Reading a nanobody interface on a SnoaL-like domain-containing protein

The target is a SnoaL-like domain-containing protein from Bacteria candidate phyla: MKRMVTRTFATSDDFTRALQSRPEKGGAMELQALADRQAIVDTVVRWASALDAKDWAAARSCFTDEVETDYGDLRGTGAERLSADAFVELRRRALERLTTHHASTNHLVTLDGDRATCASAMLIHRLDPARAADNTFDTLAHYTHTLVRTPQGWRISRVRQAVAWNRGNAAIHSGAAGAR
The starting nanobody, numbered sequentially along the chain: QVQLQESGGGTVQPGGSLKLSCSAAPEKLDDFAYTGWFRQAPGQEREFVAGISGSGGSTYYADSVKGRFTISRDNAMNAVYLQMNSVKAEDTAVYYCAATYELEFFFLPEFYGYWGQGTQVTVSS

Predicted complex (target, then binder):
Amino acid sequence: MKRMVTRTFATSDDFTRALQSRPEKGGAMELQALADRQAIVDTVVRWASALDAKDWAAARSCFTDEVETDYGDLRGTGAERLSADAFVELRRRALERLTTHHASTNHLVTLDGDRATCASAMLIHRLDPARAADNTFDTLAHYTHTLVRTPQGWRISRVRQAVAWNRGNAAIHSGAAGAR
Amino acid sequence: QVQLQESGGGTVQPGGSLKLSCSAAPEKLDDFAYTGWFRQAPGQEREFVAGISGSGGSTYYADSVKGRFTISRDNAMNAVYLQMNSVKAEDTAVYYCAATYELEFFFLPEFYGYWGQGTQVTVSS
Repeated sequence: MKRMVTRTFATSDDFTRALQSRPEKGGAMELQALADRQAIVDTVVRWASALDAKDWAAARSCFTDEVETDYGDLRGTGAERLSADAFVELRRRALERLTTHHASTNHLVTLDGDRATCASAMLIHRLDPARAADNTFDTLAHYTHTLVRTPQGWRISRVRQAVAWNRGNAAIHSGAAGAR
Repeated sequence: QVQLQESGGGTVQPGGSLKLSCSAAPEKLDDFAYTGWFRQAPGQEREFVAGISGSGGSTYYADSVKGRFTISRDNAMNAVYLQMNSVKAEDTAVYYCAATYELEFFFLPEFYGYWGQGTQVTVSS
């Protein structure tokens, strides 16, 4: 068995096992798992894209009716719980006046039946077009999204964030009208 | 848009008590992610004192005031309160009510976009 330079994990035993698979059953289960993984990542990315597009209906559609939030910089508490409508409204108030890009990357899905987690990293660029200078604020954060399968597809039920760093003018992030 | 107004400041003896109030209009305080109290002594940076979440009513305190101060909210009156007990000389500062729609960093003043005018608290014998 040649050593692979890429991230492929094929070995002679793995190769032999793959060739001996029972395609009818194994193929259907593997296809469903692959489809689930893609749908989970798509939901997380759709959430990020909706924020940048200011498409609040699309943003809302990514969540269950209730959302738990656990922003890792909160001290002395467990997760907060709010309706998805309230959660999205808080995001609208904070971001609506900004030009943003939420670059969602490094997705790692753990699938367990009708429940999943997606670990990821997000580089968030924020620009306040109303400011002539000192007009950006960037964040690198690590996320764990918990998702559940619903009749309408996979939906995010929990957001956990841990900020790695911020850079720039944090006053932009406050979103306050008076800050202008 | 939203206006926050503090009241209840004044002079208090060490060991005494004082209650601060913050009212808001036209926005409801429980629509914010957090409402909090900050304070600033002369020559010092503005520092977090206490905060309360909008949806769940969870409360948070700086270590320096934990056990002595209590934050609460009255949604019917659209007000948040800071009960200051066992006050010390180092509690002397201008106290500010603040609110934010941000879920992150509720203990950092730069993440709050809405501020009251401040109310002076002076602890002196």
The structures here are computed, and so are the binding labels, which rest on how well predicted interfaces score; nothing has been measured, and real binding is unknown.

1. What happens when CDR1 changes from A to F at position 33 and CDR3 from Y to G at position 101? Prediction: computed binding goes down sharply, and the start remains the running best. Before the edits, A33 sits against the target's L90, while Y101 packs on L90 and R93 and hydrogen-bonds to R93. The new design has no reliable predicted pose, so its contacts can't be read. Glycine has no side chain to replace the tyrosine ring, which may be part of the problem, but the two edits can't be separated.

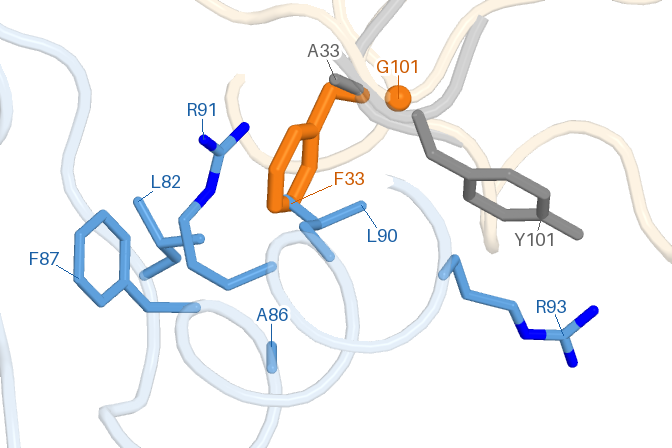
Y to G at position 101 and A to F at position 33, old side chains gray and new ones orange, laid onto the earlier pose near the target's L90, R91 and R93 in blue. Each close-up shows one of several predicted models, with close polar atoms joined by dashes; the text goes by what most predictions agree on, which may be fewer bonds.

2. How does the starting design respond to S to R at position 58 in CDR2, together with Y to F at position 114 in CDR3? Prediction: binding is boosted, and this design becomes the running best. S58 hydrogen-bonds to the target's E80; R58 lies against E80 and its side chain hydrogen-bonds to the backbone of A79. Y114 touches A176, and F114 covers both G175 and A176. A positive arginine plausibly suits the negative E80, though the pair shares the credit.

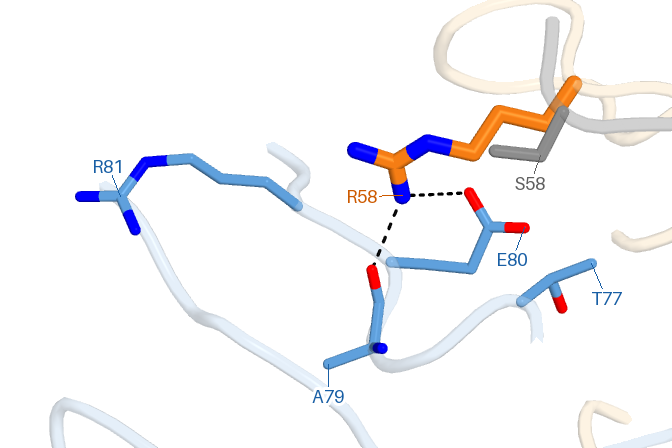
S to R at position 58, beside the target's T77, A79, E80 and R81.

3. What if R becomes F at position 58, Y becomes R at position 101, and L becomes F at position 103, also in CDR3? Prediction: affinity falls steeply, and the running best stands. R58's contacts with A79 and E80 disappear, as F58 finds no steady partner. Y101 had been touching the target's R93, but R101 ends up against E80. L103 sat among Y71, F87, L90 and R91; F103 meets T69, Y71, V159 and Q161 instead. The whole pose differs. One likely strain is placing a positive R101 where the target already offers R91 and R93, but three edits share the blame.

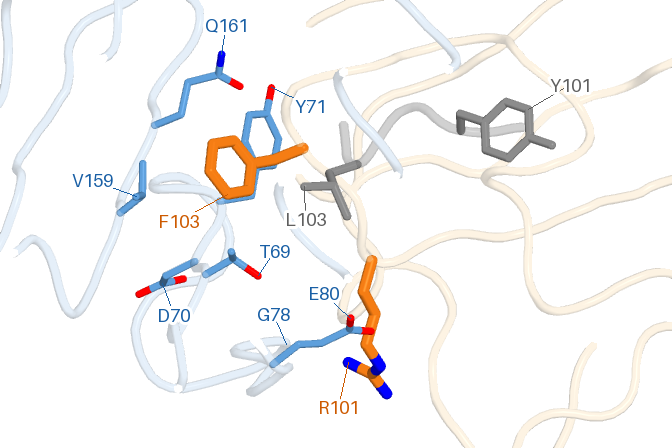
L to F at position 103 and Y to R at position 101, with the target's Y71, E80, V159 and Q161 among the residues drawn.

4. What does F to Q at position 114 do on its own? Prediction: this single edit greatly diminishes binding, so it is not carried forward. F114 packs on the target's G175 and A176, whereas Q114 only grazes S174 and A176. The pose shifts too: E27 loses its salt bridge with R93, and S53 its hydrogen bond to E80. A new salt bridge from E104 to R91 doesn't make up for this. Polar glutamine is probably a poorer match than phenylalanine for this small, largely nonpolar patch.

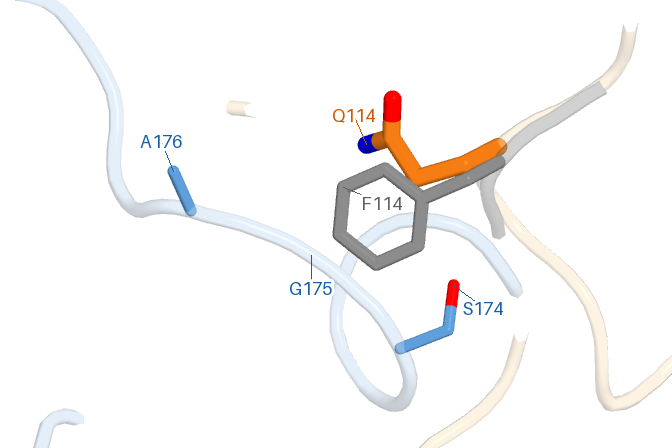
F to Q at position 114, with the old binder laid onto the new pose, near the target's S174, G175 and A176.

5. Can the running best take D to L at position 31 in CDR1, Y to H at position 60 in CDR2, and F to L at position 114? Prediction: modelled affinity drops by a large margin, and the running best is unchanged. D31 hardly meets the target, while L31 rests on R93. H60 keeps Y60's contact with T77 but loses the hydrogen bond to E80. L114 has no steady contact where F114 held G175 and A176. Leucine lacks phenylalanine's flat ring, which may matter at 114, but the trio can't be untangled.

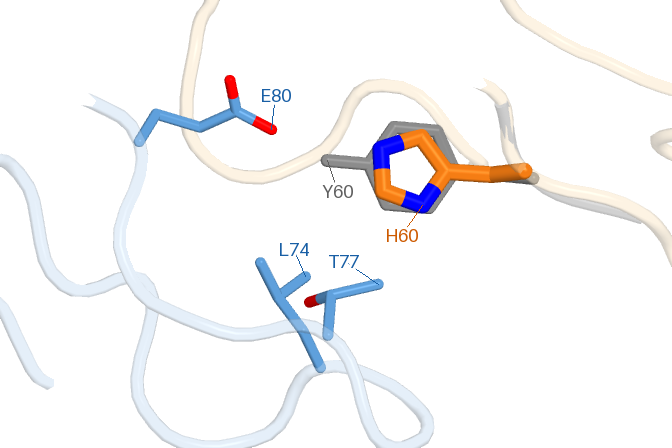
Y to H at position 60, near the target's L74, T77 and E80.

6. What follows from Y to H at position 101 with L to F at position 103? Prediction: a large fall in computed binding, leaving the running best in place. In the running best, Y101 packs on the target's R93 and hydrogen-bonds to it, and its backbone bonds to R91. L103 nestles against Y71, F87, L90 and R91. The edited design yields no trustworthy pose, so the contacts can't explain the loss or say which edit matters more.

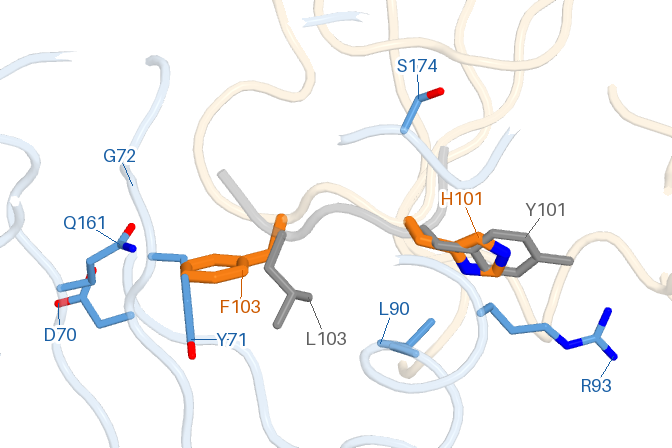
L to F at position 103 and Y to H at position 101, laid onto the earlier pose near the target's Y71, L90, R93 and S174.

7. How does the design fare with S to A at position 55 in CDR2, plus E to N at position 102 and F to G at position 111 in CDR3? Prediction: affinity rises, and these three edits join the running best. A55 keeps S55's contact with the target's L82 but gives up a hydrogen bond to the backbone of R81. N102 keeps E102's contacts with H173 and loses its salt bridge with R91. F111 packed on F137, A170 and H173, and G111 scarcely touches the target. Meanwhile F105 gains contact with F137 and N166, and Y101 with S174. Perhaps the small glycine makes room for F105, though the gain belongs to the group.

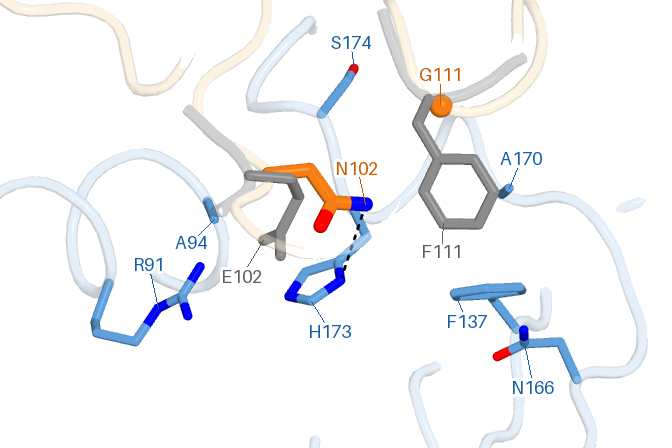
E to N at position 102 and F to G at position 111, near the target's R91, F137, A170 and H173.

8. Does G to H at position 113 in CDR3 change much? Prediction: computed binding holds level, so the running best is kept. G113 makes a backbone hydrogen bond to the target's S174. H113 bonds to the backbone of S174 through its side chain and also packs on A94 and S174. In a shifted pose, Y101 gains L90 but loses its contacts with S174. The gains and losses may roughly cancel.

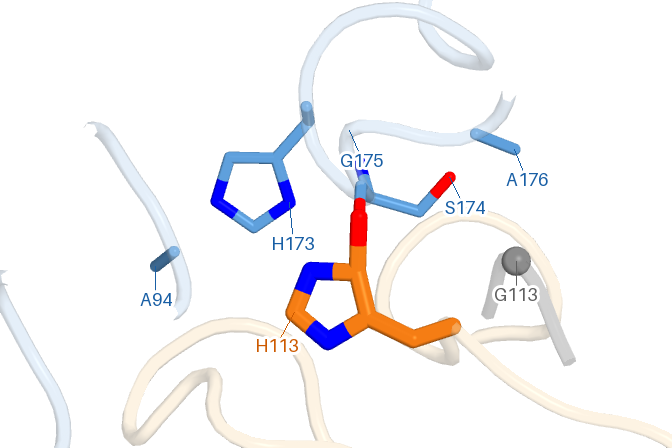
G to H at position 113, near the target's A94, H173, S174 and G175.

9. What about T to L at position 100, at the edge of the CDR3 contacts? Prediction: binding is strongly diminished by this one edit, and the running best survives. T100 only brushes the target's S174, and L100 has no steady contact. The visible damage is next door, where Y101 loses A94 and its backbone pairing with S174. Greasier leucine may disturb that neighbor, but the contacts don't fully explain so large a drop.

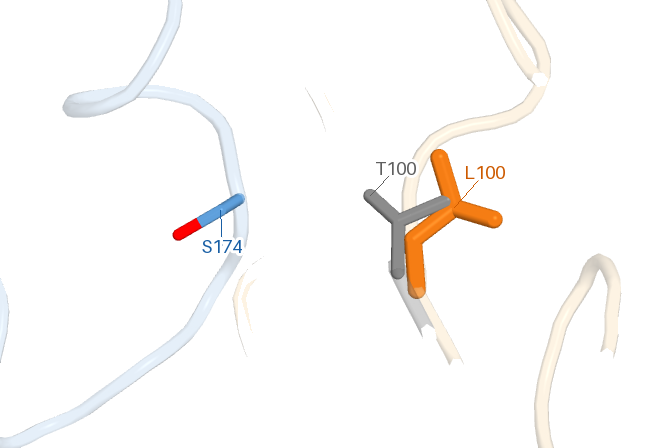
T to L at position 100, near the target's S174.

10. What if two CDR3 acids are replaced, E to L at position 104 and E to H at position 110? Prediction: affinity falls, and the running best is retained. E104 packs on the target's Y71 and Q161 and hydrogen-bonds to Q161; L104 packs on Y71 and V163 without that bond. H110 keeps E110's backbone pairing with A171 and adds contact with A170. The likelier cost is at 104, where leucine's side chain can't hydrogen-bond, but the edits were not tested apart.

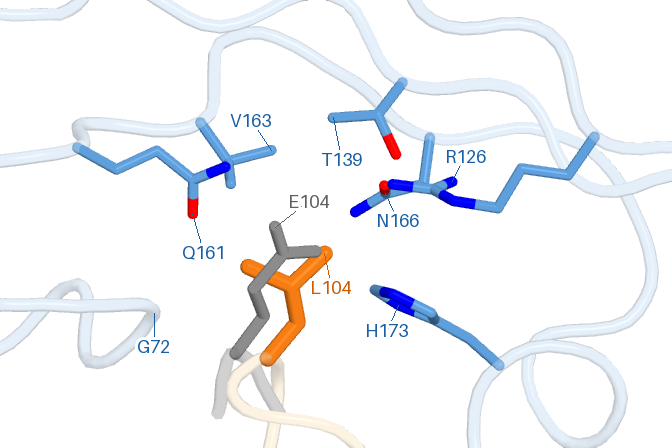
E to L at position 104, near the target's R126, Q161, V163 and H173.

11. How does CDR3 cope with L to E at position 103, F to L at position 106, and F to Q at position 114? Prediction: computed binding goes down, and nothing is carried forward. E103 gains a salt bridge with the target's R91 and still meets Y71 and L90, but loses F87. L106 stays on L74, as F106 did. Q114 swaps F114's packing on G175 and A176 for a hydrogen bond to G175's backbone. Y101 also loses A94 and S174. Putting polar groups against nonpolar surface may cost more than the new bonds return.

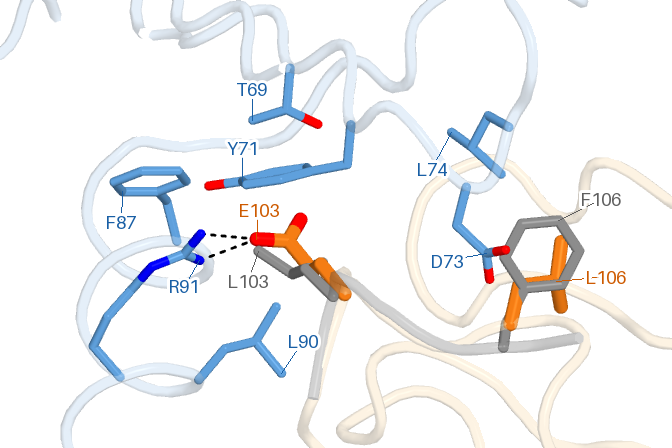
L to E at position 103 and F to L at position 106, near the target's Y71, L74, F87 and R91.

12. What happens with R to D at position 58 and N to D at position 102? Prediction: binding is diminished, and the running best holds. R58 lies against the target's G78 and E80 and hydrogen-bonds to G78's backbone; D58 puts a negative charge close to negative E80. D102 keeps N102's contacts with H173. Repulsion at 58 is the plainest inference, even though Y34 and Y60 gain contact with E80.

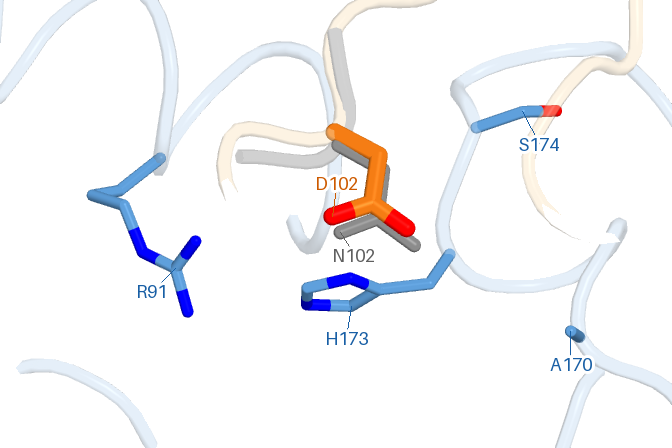
N to D at position 102, near the target's R91, A170, H173 and S174.

13. What does L to R at position 108 in CDR3 bring? Prediction: affinity rises, and this single edit makes a new running best. L108 has no steady contact, whereas R108 forms a salt bridge with the target's D73. F107 also comes to rest on D73, while N102 loses its side-chain hydrogen bond to H173. Opposite charges meeting at D73 offer a simple explanation.

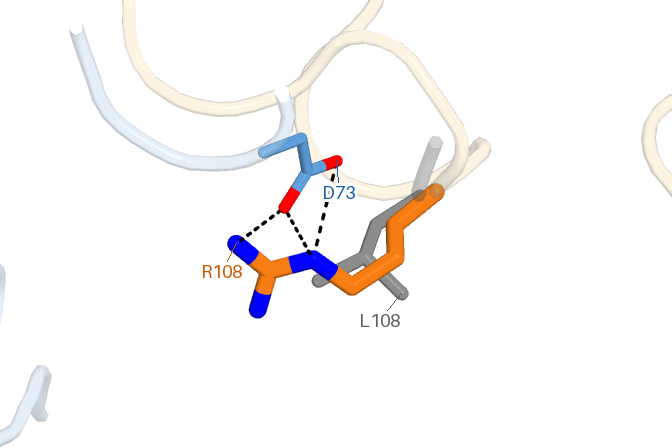
L to R at position 108, near the target's D73.

14. Can the design absorb F to L at position 32 in CDR1, Y to S at position 101, and N to D at position 102? Prediction: computed binding plunges, and the running best stays. F32 barely reaches the target's L90. Y101 packs on L90, R93, A94 and S174, with backbone bonds to R91 and S174. N102 packs on H173, pairs with its backbone, and hydrogen-bonds to the backbone of A170. No dependable pose emerges afterward. Serine is too small to replace tyrosine's ring, a likely but unisolated cause.

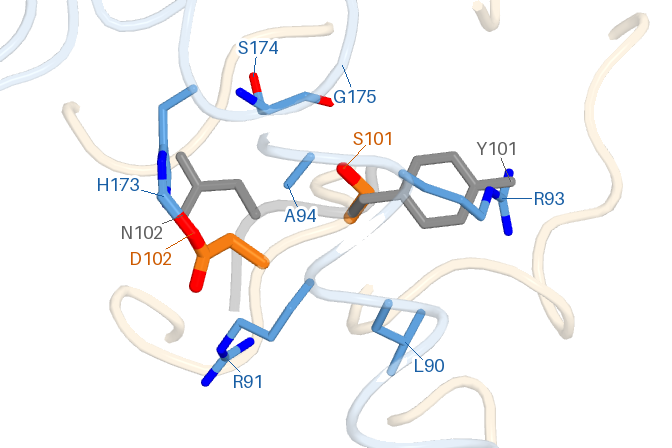
Y to S at position 101 and N to D at position 102, near the target's L90, R93, H173 and S174.

15. What if E becomes P at position 104 while F becomes Y at position 114? Prediction: a steep loss of affinity, with the running best untouched. E104 has a salt bridge with the target's R126, hydrogen bonds to Q161 and H173, and a backbone pairing with D73. P104 merely packs on Y71 and Q161. Y114 hydrogen-bonds to G175's backbone but loses F114's packing on G175 and A176. Proline has no charge to offer R126, which probably hurts, though Y114 may contribute.

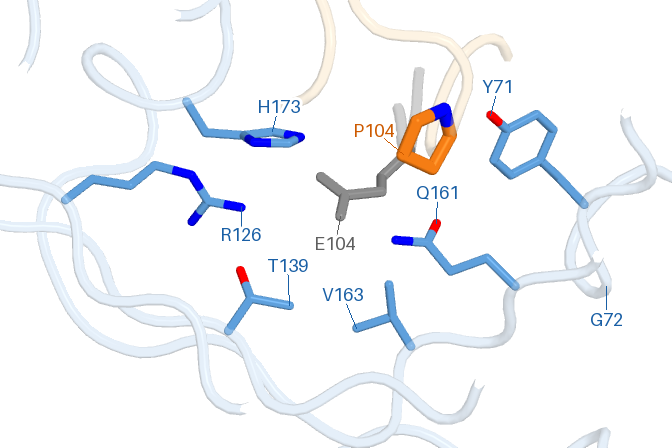
E to P at position 104, near the target's Y71, R126, Q161 and H173.

16. How do R to Q at position 58, N to E at position 102, and L to F at position 103 work together? Prediction: binding goes down, and the running best remains. R58 has a salt bridge with the target's E80 and hydrogen bonds to the backbones of T77 and G78; Q58 only skims T77 and E80. E102 gains a salt bridge with R91, and F103 holds Y71, F87, L90 and R91. Y101, however, loses S174. Neutral glutamine can't replace the charge pairing with E80, a probable part of the loss.

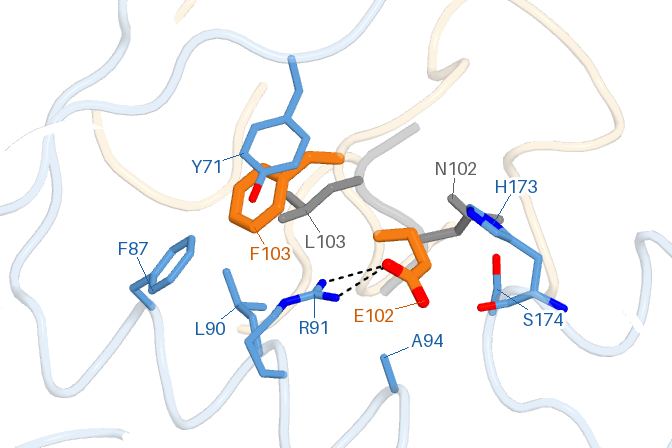
L to F at position 103 and N to E at position 102, near the target's Y71, F87, R91 and H173.

17. Is M a fair substitute for F at position 107 in CDR3? Prediction: affinity falls with this lone edit, so F107 stays in the running best. F107 packs on the target's D73 and L74 and makes a backbone hydrogen bond to D73. M107 keeps only the backbone bond. Losing the aromatic ring's contact with L74 is the likely cost.

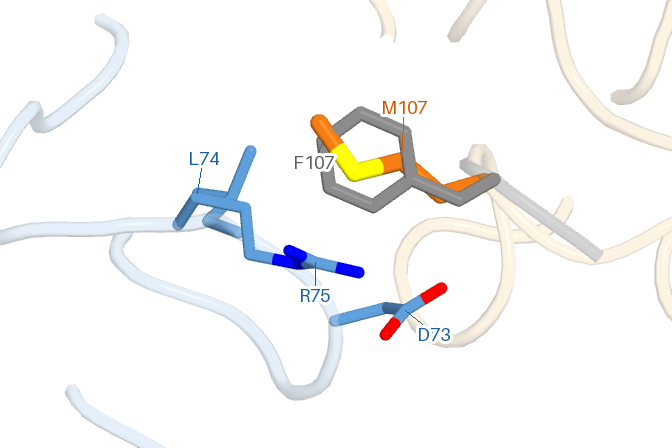
F to M at position 107, near the target's D73, L74 and R75.

18. What comes of Y to H at position 101, R to A at position 108, and F to Y at position 114? Prediction: binding is heavily diminished, and the running best is kept. H101 still touches the target's R93, A94 and S174 but loses L90 and the backbone bond to R91. A108 gives up the salt bridge with D73. Y114 keeps G175 and A176 and adds hydrogen bonds to their backbones. Uncharged alanine can't pair with D73, which fits the drop, but the shares are unknown.

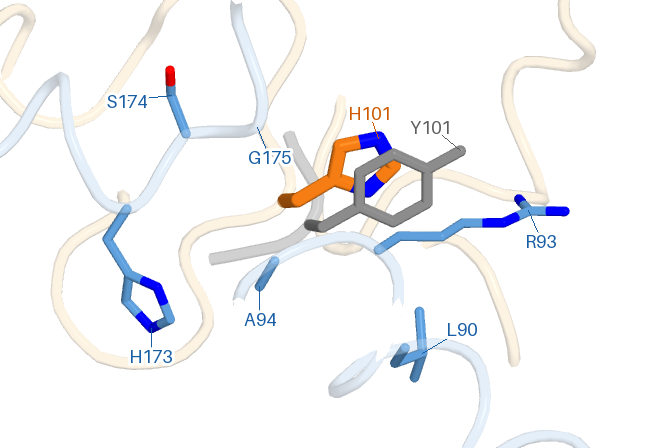
Y to H at position 101, near the target's L90, R93, A94 and S174.

The overall best is the design from the thirteenth trial, predicted to bind far better than the start. It carries R58, F114, A55, N102, G111 and R108: QVQLQESGGGTVQPGGSLKLSCSAAPEKLDDFAYTGWFRQAPGQEREFVAGISGAGGRTYYADSVKGRFTISRDNAMNAVYLQMNSVKAEDTAVYYCAATYNLEFFFRPEGYGFWGQGTQVTVSS

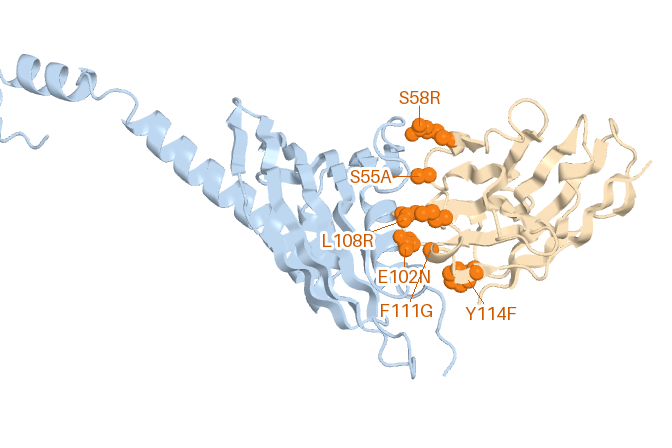
The whole final complex, target pale blue and binder pale orange, with the side chains that differ from the start as orange spheres.

What this target wants from a binder

The predictions favor a CDR3 that does most of the work, with charges placed opposite their partners. At position 58, a positive arginine suits the target's E80; F, D and Q all appear in weaker designs, though never alone. At 108, arginine facing D73 has the clearest support, since that edit was tested by itself. At 104, glutamate is favored for its bonds to R126, Q161 and H173, and designs with leucine or proline there fall.

Aromatic side chains matter at three CDR3 positions. Keep F at 114 against G175 and A176: Q alone costs a lot, while L and Y fail only in company. Keep F at 107, beside L74. Keep Y at 101, among L90, R93, A94 and S174; every design with G, R, H or S there drops sharply, always alongside other edits. At 103, leucine fits the pocket of Y71, F87 and R91, and F or E appears only in weaker designs.

Some advice is softer. A55, N102 and G111 arrived together, so their separate value is unknown. Threonine at 100 is worth keeping, though its contacts don't show why, and 113 seems to tolerate histidine.

Above all, the predictions warn against negative charge near E80, polar side chains on the G175 and A176 patch, and trading a well-packed side chain for one new salt bridge.